The target was a DUF6705 family protein from a Flavobacterium species.

Target sequence: MRIINFKNTLTILLFFTTVVSFSQTQPFIGTWEYQTGNSIFRVIITPNTSGHVESAPLMGRYFKVNINNGVETMEYSSDLAPLGSFLWEPGFYANIREGHPSLISGSLIDLTYPDPSKSKWGGFSITINTISCLTCPLTANWKVVRPSGLRLDNEPLDYNIPTSIVLTKQ

Starting minibinder sequence: DGNEIRVKLILYLTKDDGSKEKVEIKIRDVTADLWKPVYRIAYVYKRYYELRGSKVEIEIVEIN

Here is the predicted structure of the unmutated complex.
């Protein structure tokens, strides 16, 4: 009697499902940076593995770092944990806009102010730019806007994070 | 209508040393259709303090 290896069939199906999901999200996954002088705003986008209430396919973290003599020091982080902790929470979750495969969006709370009692609710989007040069770095527009409606009382007038910049994929 | 709903998040913190603190976050312009953002804000603040070693209980109170 031959035993059919059902385990291999299930493993192959799970692998194909994962690959299809990553093909829709892969252009966004990675490290994106905007550098001005010795200051870098860095965004790291990964698949959502949090098991969080959000069912979004992507999650992200952002940081501002300063370079001095080749040494990075972190000015702020979207991680909710203290700087230098290996325990962290995503800064945002993102969905691919239906009908717009180059666009992801979601919401965030800017908690990067020096005063931890200050925060600002925002809507963000990342839009990958179409390029004609196959060897050119991939770029994307990072935007943060104040959505209509709900707001935190006494929220700061301006976001502490950048609101309109061009990121370059690393 | 002329009045928006306001909501207060009250975070009851128990810190590492057993001391207790209260943090209040006020949210305005809340409508029946926008309660999901209120819960997301509450979650973010809960995690912020938990990752700093606090035990956190949250009360959400409508204020006008």
């Amino acid at each position: 009697m031959r035993i059919i290896n059902f385990k291999n069939t299930l493993t192959i199906l799970l692998f194909f499902t994962t690959v299809v999901s990553f093909s829709q999200t892969q252009p966004f996954i990675g490290t994106w940076e905007y550098q001005t002088g010795n200051s870098i705003f860095r965004v790291i986008i990964t698949p959502n593995t949090s098991g969080h209430v959000e069912s979004a396919p992507l999650m992200g973290r952002y940081f501002k770092v300063n370079i001095n003599n080749g040494v990075e020091t972190m000015e702020y982080s979207s991680d909710l944990a203290p700087l230098g902790s290996f325990l962290w929470e995503p800064g945002f979750y993102a969905n691919i806009r239906e009908g717009h495969p180059s666009l992801i969006s979601g919401s965030l709370i800017d908690l990067t102010y020096p005063d931890p009692s200050k925060s600002k609710w925002g809507g963000f989007s990342i839009t990958i730019n179409t390029i004609s040069c196959l060897t050119c770095p991939l770029t994307a527009n990072w935007k943060v806007v104040r959505p209509s409606g709900l707001r935190l009382d006494n929220e700061p007038l301006d976001y502490n994070i950048p609101t309109s910049i061009v990121l370059t994929k690393q | 209508d002329g009045n928006e709903i306001r909501v207060k998040l009250i975070l009851y913190l128990t810190k590492d040393d057993g001391s207790k603190e209260k943090v209040e976050i006020k949210i305005r312009d809340v409508t029946a259709d926008l309660w999901k953002p209120v819960y997301r804000i509450a979650y973010v603040y809960k995690r912020y303090y938990e990752l700093r070693g606090s035990k956190v209980e949250i009360e959400i109170v409508e204020i006008n």

All structures described here, and every rise, fall or lack of change in binding, were computed rather than measured.

## Trial 1: P37D/Y45F

With P37D/Y45F, two substitutions in the binder's helix, computed binding went up, and the pair became part of the running best. D37 lay against the target's W121, as the proline had. F45 kept the tyrosine's contact with target L111 but, lacking a hydroxyl, gave up the hydrogen bond to S119. Elsewhere, binder L34 reached target L150, while binder R40 lost contact with S107 and W121. The gain could not be assigned to either substitution alone.

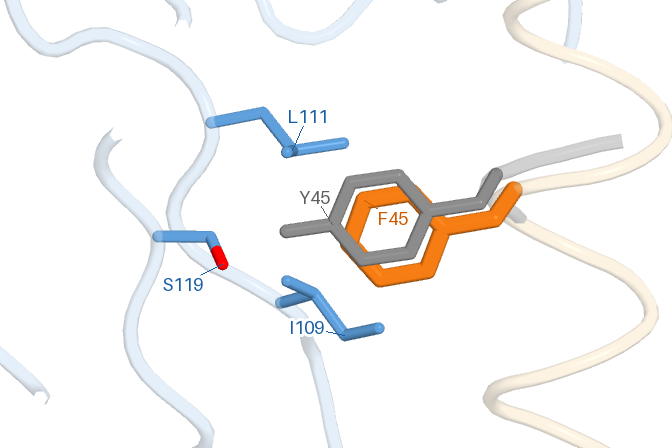
Y45F beside target I109, L111 and S119, with the old side chain in gray, the new one in orange and target residues in blue. Only one of the repeated predictions is pictured each time, with dashes for its possible hydrogen bonds; the text goes by what most predictions agree on, which may be fewer bonds.

## Trial 2: R28K/D37Q

When R28K/D37Q was introduced, computed binding went down. In a binder loop, K28 preserved the arginine's backbone hydrogen bond to target R151 and its salt bridge to D153, while easing the close approach of like charges at R151. In the helix, Q37 still touched target W121. Binder Y43 lost its hydrogen bond to target E89, but the contacts did not reveal which substitution was responsible.

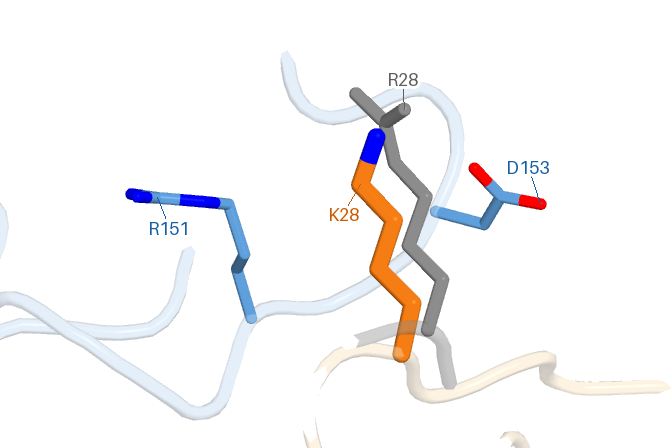
R28K with target R151 and D153.

## Trial 3: D37M

D37M sent computed binding sharply down. The methionine touched target L150 as well as W121, but binder I41 lost W121, and binder D29 lost its salt bridge to target R151. The longer, nonpolar side chain may have disturbed its neighbors' fit, whereas aspartate was compact and well suited to the early part of a helix.

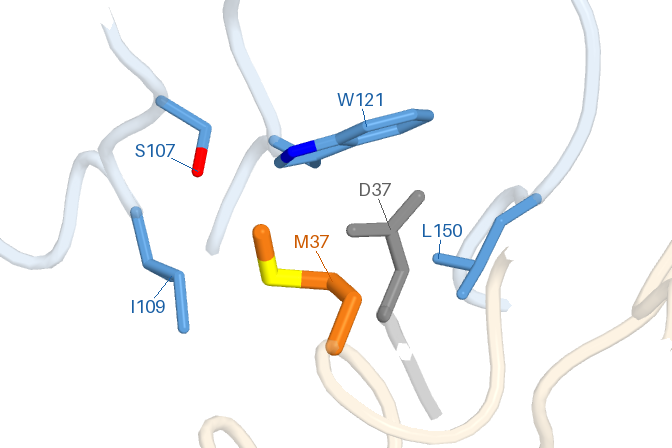
D37M among target S107, I109, W121 and L150.

## Trial 4: F45V

F45V was followed by a large drop in computed binding. The phenylalanine had rested on target L111, whereas valine only grazed P116. Binder I41 lost target I109, and the salt bridges from binder R28 and D29 disappeared. New contacts from binder I25 and R47 did not compensate. Valine was probably too short to cover this hydrophobic patch from the helix.

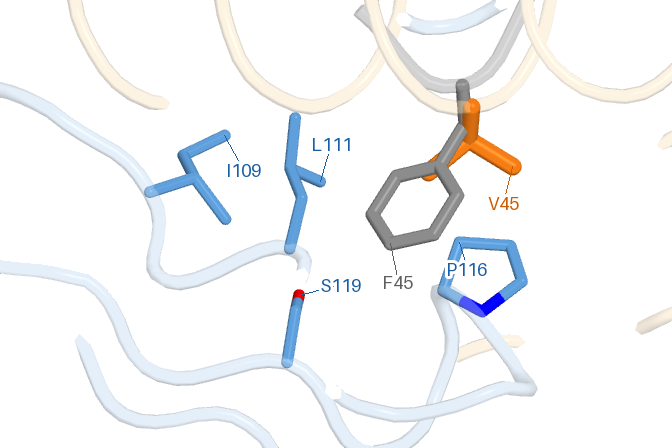
F45V near target I109, L111, P116 and S119.

## Trial 5: I41V

Shortening another helix residue, with I41V, brought computed binding down. Valine touched the same target residues as isoleucine: I109, W121 and L152. Binder R40 regained W121, and binder D29 lost its salt bridge to target R151. With one carbon fewer, valine presumably filled the hydrophobic site less snugly.

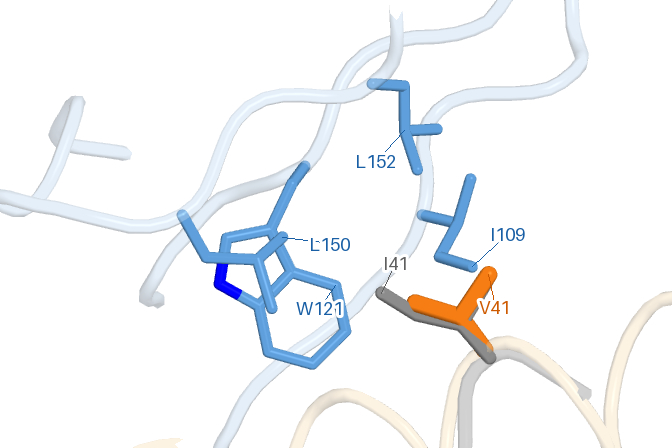
I41V surrounded by target I109, W121, L150 and L152.

## Trial 6: I27T/F45H

In the I27T/F45H variant, computed binding went down steeply. On the binder's second strand, I27 had leaned on target L150, but threonine merely brushed R151 and L152. H45 kept the contact with target L111 and restored a hydrogen bond to S119, while binder R40 formed hydrogen bonds to target S107. Both substitutions put polar groups beside leucines, which may have cost more than the added bonds returned, though their effects were not separated.

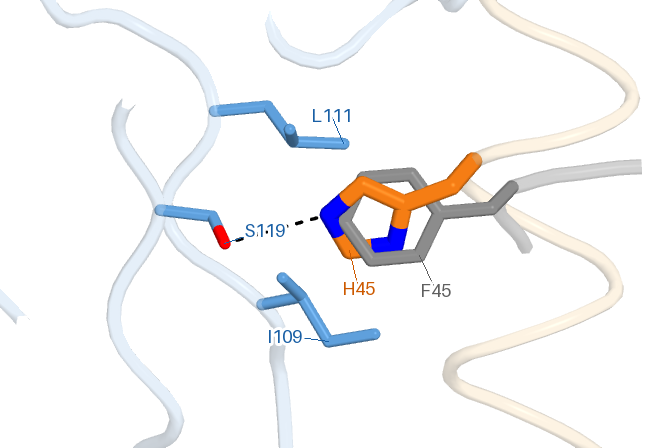
F45H beside target I109, L111 and S119.

## Trial 7: K26S

K26S left computed binding essentially unchanged and was not carried forward. Like lysine, serine at this position on the binder's second strand touched target D153 and formed a backbone-to-backbone hydrogen bond with it. That bond needed no particular side chain, which probably explained the tolerance.

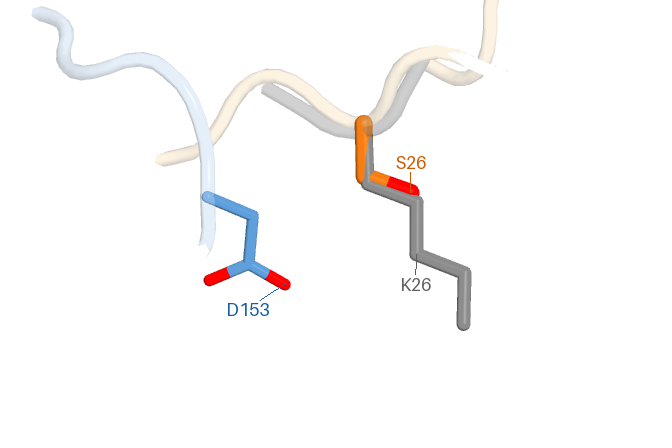
K26S next to target D153.

## Trial 8: R52H

After R52H, computed binding went up, and the substitution joined the running best. The arginine, in the binder's helix, had formed a hydrogen bond to the backbone of target L80 and touched P82. Histidine kept both interactions and added A81, while binder Y48 came into contact with target L80. The compact ring seemed to fit this target loop more closely than the long, flexible arginine.

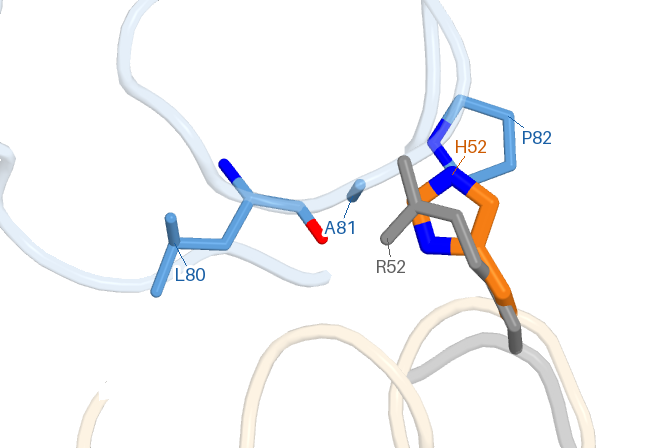
R52H with target L80, A81 and P82.

## Trial 9: Y48W

Y48W took computed binding down. Tyrosine at this helix position had touched only target L80, and tryptophan extended to L111 and P116. Binder I27 and F45 also gained contacts, but binder I41 lost target I109. The bulkier ring may have won peripheral contact at the expense of the fit in the hydrophobic center.

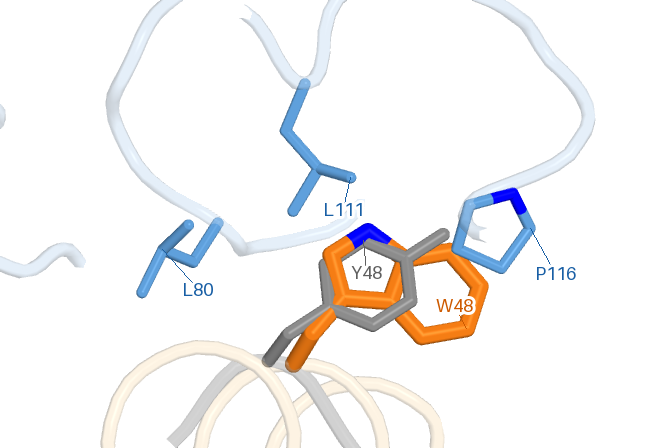
Y48W near target L80, L111 and P116.

## Trial 10: R40E

The charge reversal R40E moved computed binding up and was carried into the running best. From the binder's helix, arginine had lain against target Y93 and W121. Glutamate left those rings and formed a hydrogen bond with the target's H52, which binder Y43 now touched as well. A carboxylate is a good partner for histidine, and this polar pairing apparently outweighed the lost packing.

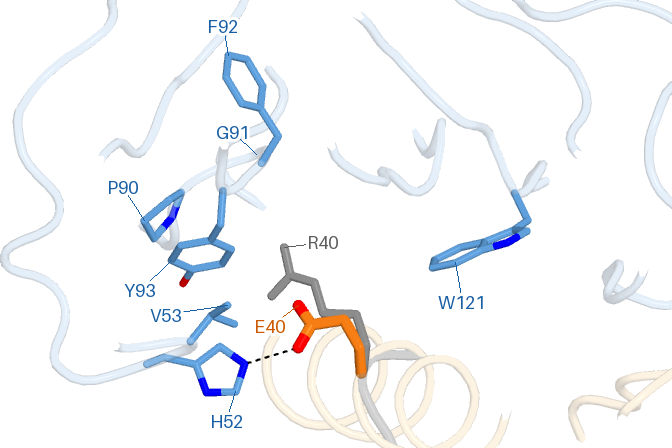
R40E amid target residues including H52, V53, Y93 and W121.

## Trial 11: V30L

With V30L, computed binding went down by a wide margin. Valine in this binder loop had made only glancing contact with target L150, and leucine met G149 instead. That small change did not explain so large a loss, although the loop may have had little room for a longer side chain.

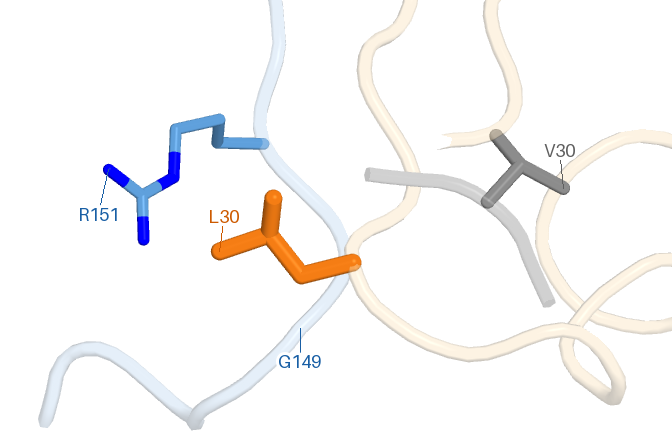
V30L near target G149 and R151, with the old binder laid onto the new pose.

## Trial 12: E40P

E40P drove computed binding far down. The variant could not be placed reliably on the target, so its contacts were unknown. Proline could not supply the glutamate's hydrogen bond to target H52 and, lacking a backbone amide hydrogen, probably also disrupted the binder's helix.

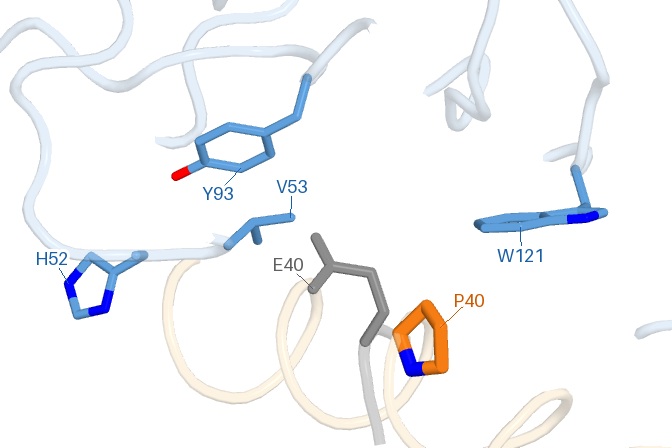
E40P with target H52, V53, Y93 and W121.

## Trial 13: D29F/Y43N

When D29F and Y43N were made together, computed binding fell heavily, and again no trustworthy arrangement of the complex emerged. In the running best, the binder's loop residue D29 had formed a backbone hydrogen bond with target L150. Its helix residue Y43 had touched target H52 and E89 and formed a hydrogen bond to the latter. Asparagine was probably too short to replace that ring, but the phenylalanine could equally have been at fault.

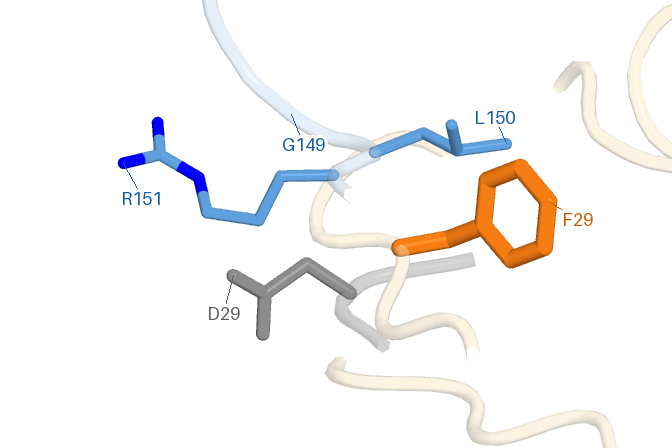
D29F near target G149, L150 and R151, with the variant laid onto the earlier design's pose.

## Trial 14: D29K

D29K lowered computed binding. Lysine retained the loop's backbone hydrogen bond to target L150 and added contact with G149, but it placed a positive charge near R151, where aspartate had offered a negative one. Repulsion was a plausible cause, although binder F45 also lost contact with target L152.

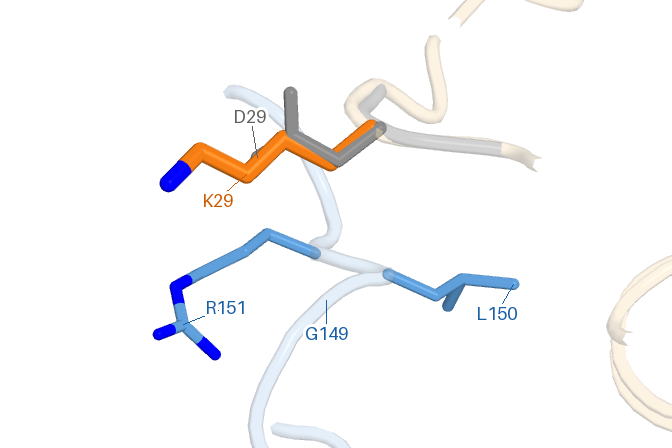
D29K beside target G149, L150 and R151.

## Trial 15: L51Q

After L51Q, computed binding went down markedly. Leucine, late in the binder's helix, had nestled among target L80, A81, L87 and W88, and glutamine kept only the first two. Binder R47 gained target L80, but binder V44 lost it, and the binder's H52 lost both its hydrogen bond and its contact with A81. A polar amide appeared to suit this nonpolar pocket poorly, loosening the neighboring interactions too.

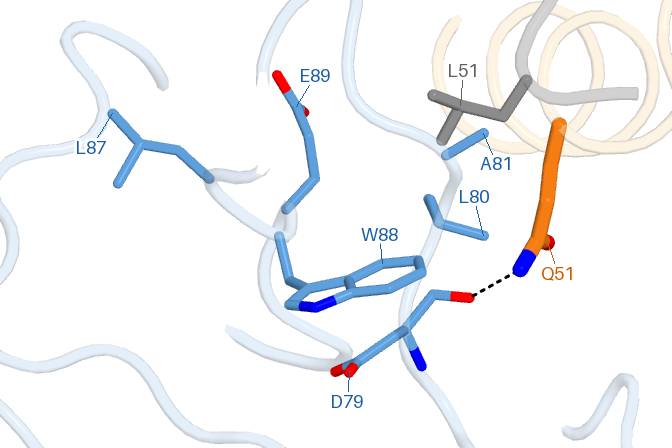
L51Q among target D79, L80, A81, L87, W88 and E89.

## Trial 16: L34M

With L34M, computed binding held about level, and the running best kept its leucine. Both side chains, early in the binder's helix, lay against target G149 and L150. The site seemed to accept either of these similarly sized hydrophobic residues.

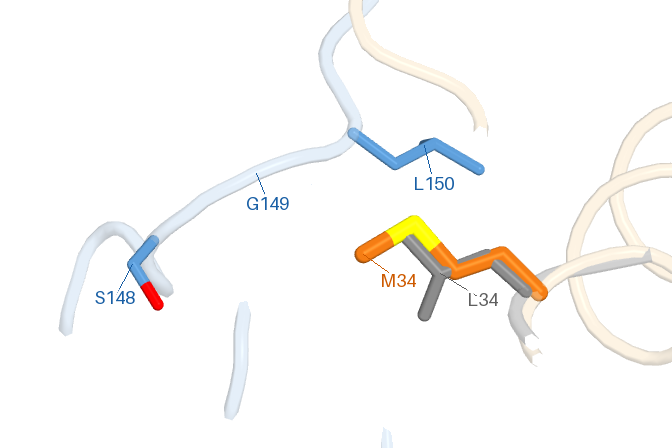
L34M with target S148, G149 and L150.

## Trial 17: I41L

I41L pushed computed binding a long way down. Leucine kept the contacts with target I109, W121 and L152 and added L150, and binder D37, E40 and L51 gained contacts too. However, binder Y43 lost its hydrogen bond to target E89, and both Y43 and R47 stopped packing against that glutamate. Leucine's different branching may have shifted the helix. Together with I41V, this suggested that the site depended on both the size and the shape of isoleucine.

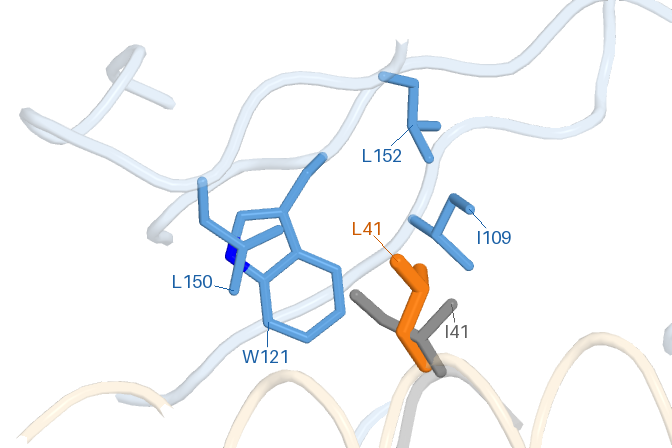
I41L surrounded by target I109, W121, L150 and L152.

## What the predictions favored

The best design overall carried P37D/R40E/Y45F/R52H. Its computed binding was far above that of the starting design, and its interface was modelled with confidence.

Final sequence: DGNEIRVKLILYLTKDDGSKEKVEIKIRDVTADLWKDVYEIAYVFKRYYELHGSKVEIEIVEIN

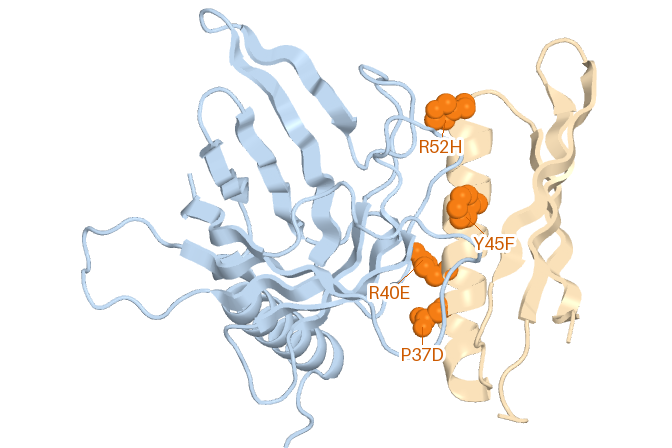
The final complex, with the target in pale blue, the binder in pale orange and side chains that differ from the start as orange spheres.

The predictions favored a binder helix with closely fitted hydrophobic side chains: isoleucine at 41 against target I109, W121 and L152, phenylalanine at 45 over I109, L111 and L152, and leucine at 51 in the pocket formed by L80, A81, L87 and W88. Binder V44, never varied, lay between target L80 and I109. Around this center, the preferred binder residues were aspartate at 37 by target W121, glutamate at 40 for target H52, tyrosine at 48 by target L80, and histidine at 52 against target L80 to P82. Binder Y43 and R47 supplied a hydrogen bond and a salt bridge to target E89.

Alongside the helix, binder residues 26, 28 and 29 formed backbone hydrogen bonds with target D153, R151 and L150, while binder I27 and L34 covered L150. Serine was tolerated at binder position 26 and methionine at 34.

The predictions disfavored smaller side chains at binder positions 41 and 45, different branching at 41, a polar residue at 51, proline at 40, and a positive charge at 29 near target R151. They also went against the larger residues tried at 30, 37 and 48, even where these touched more of the target.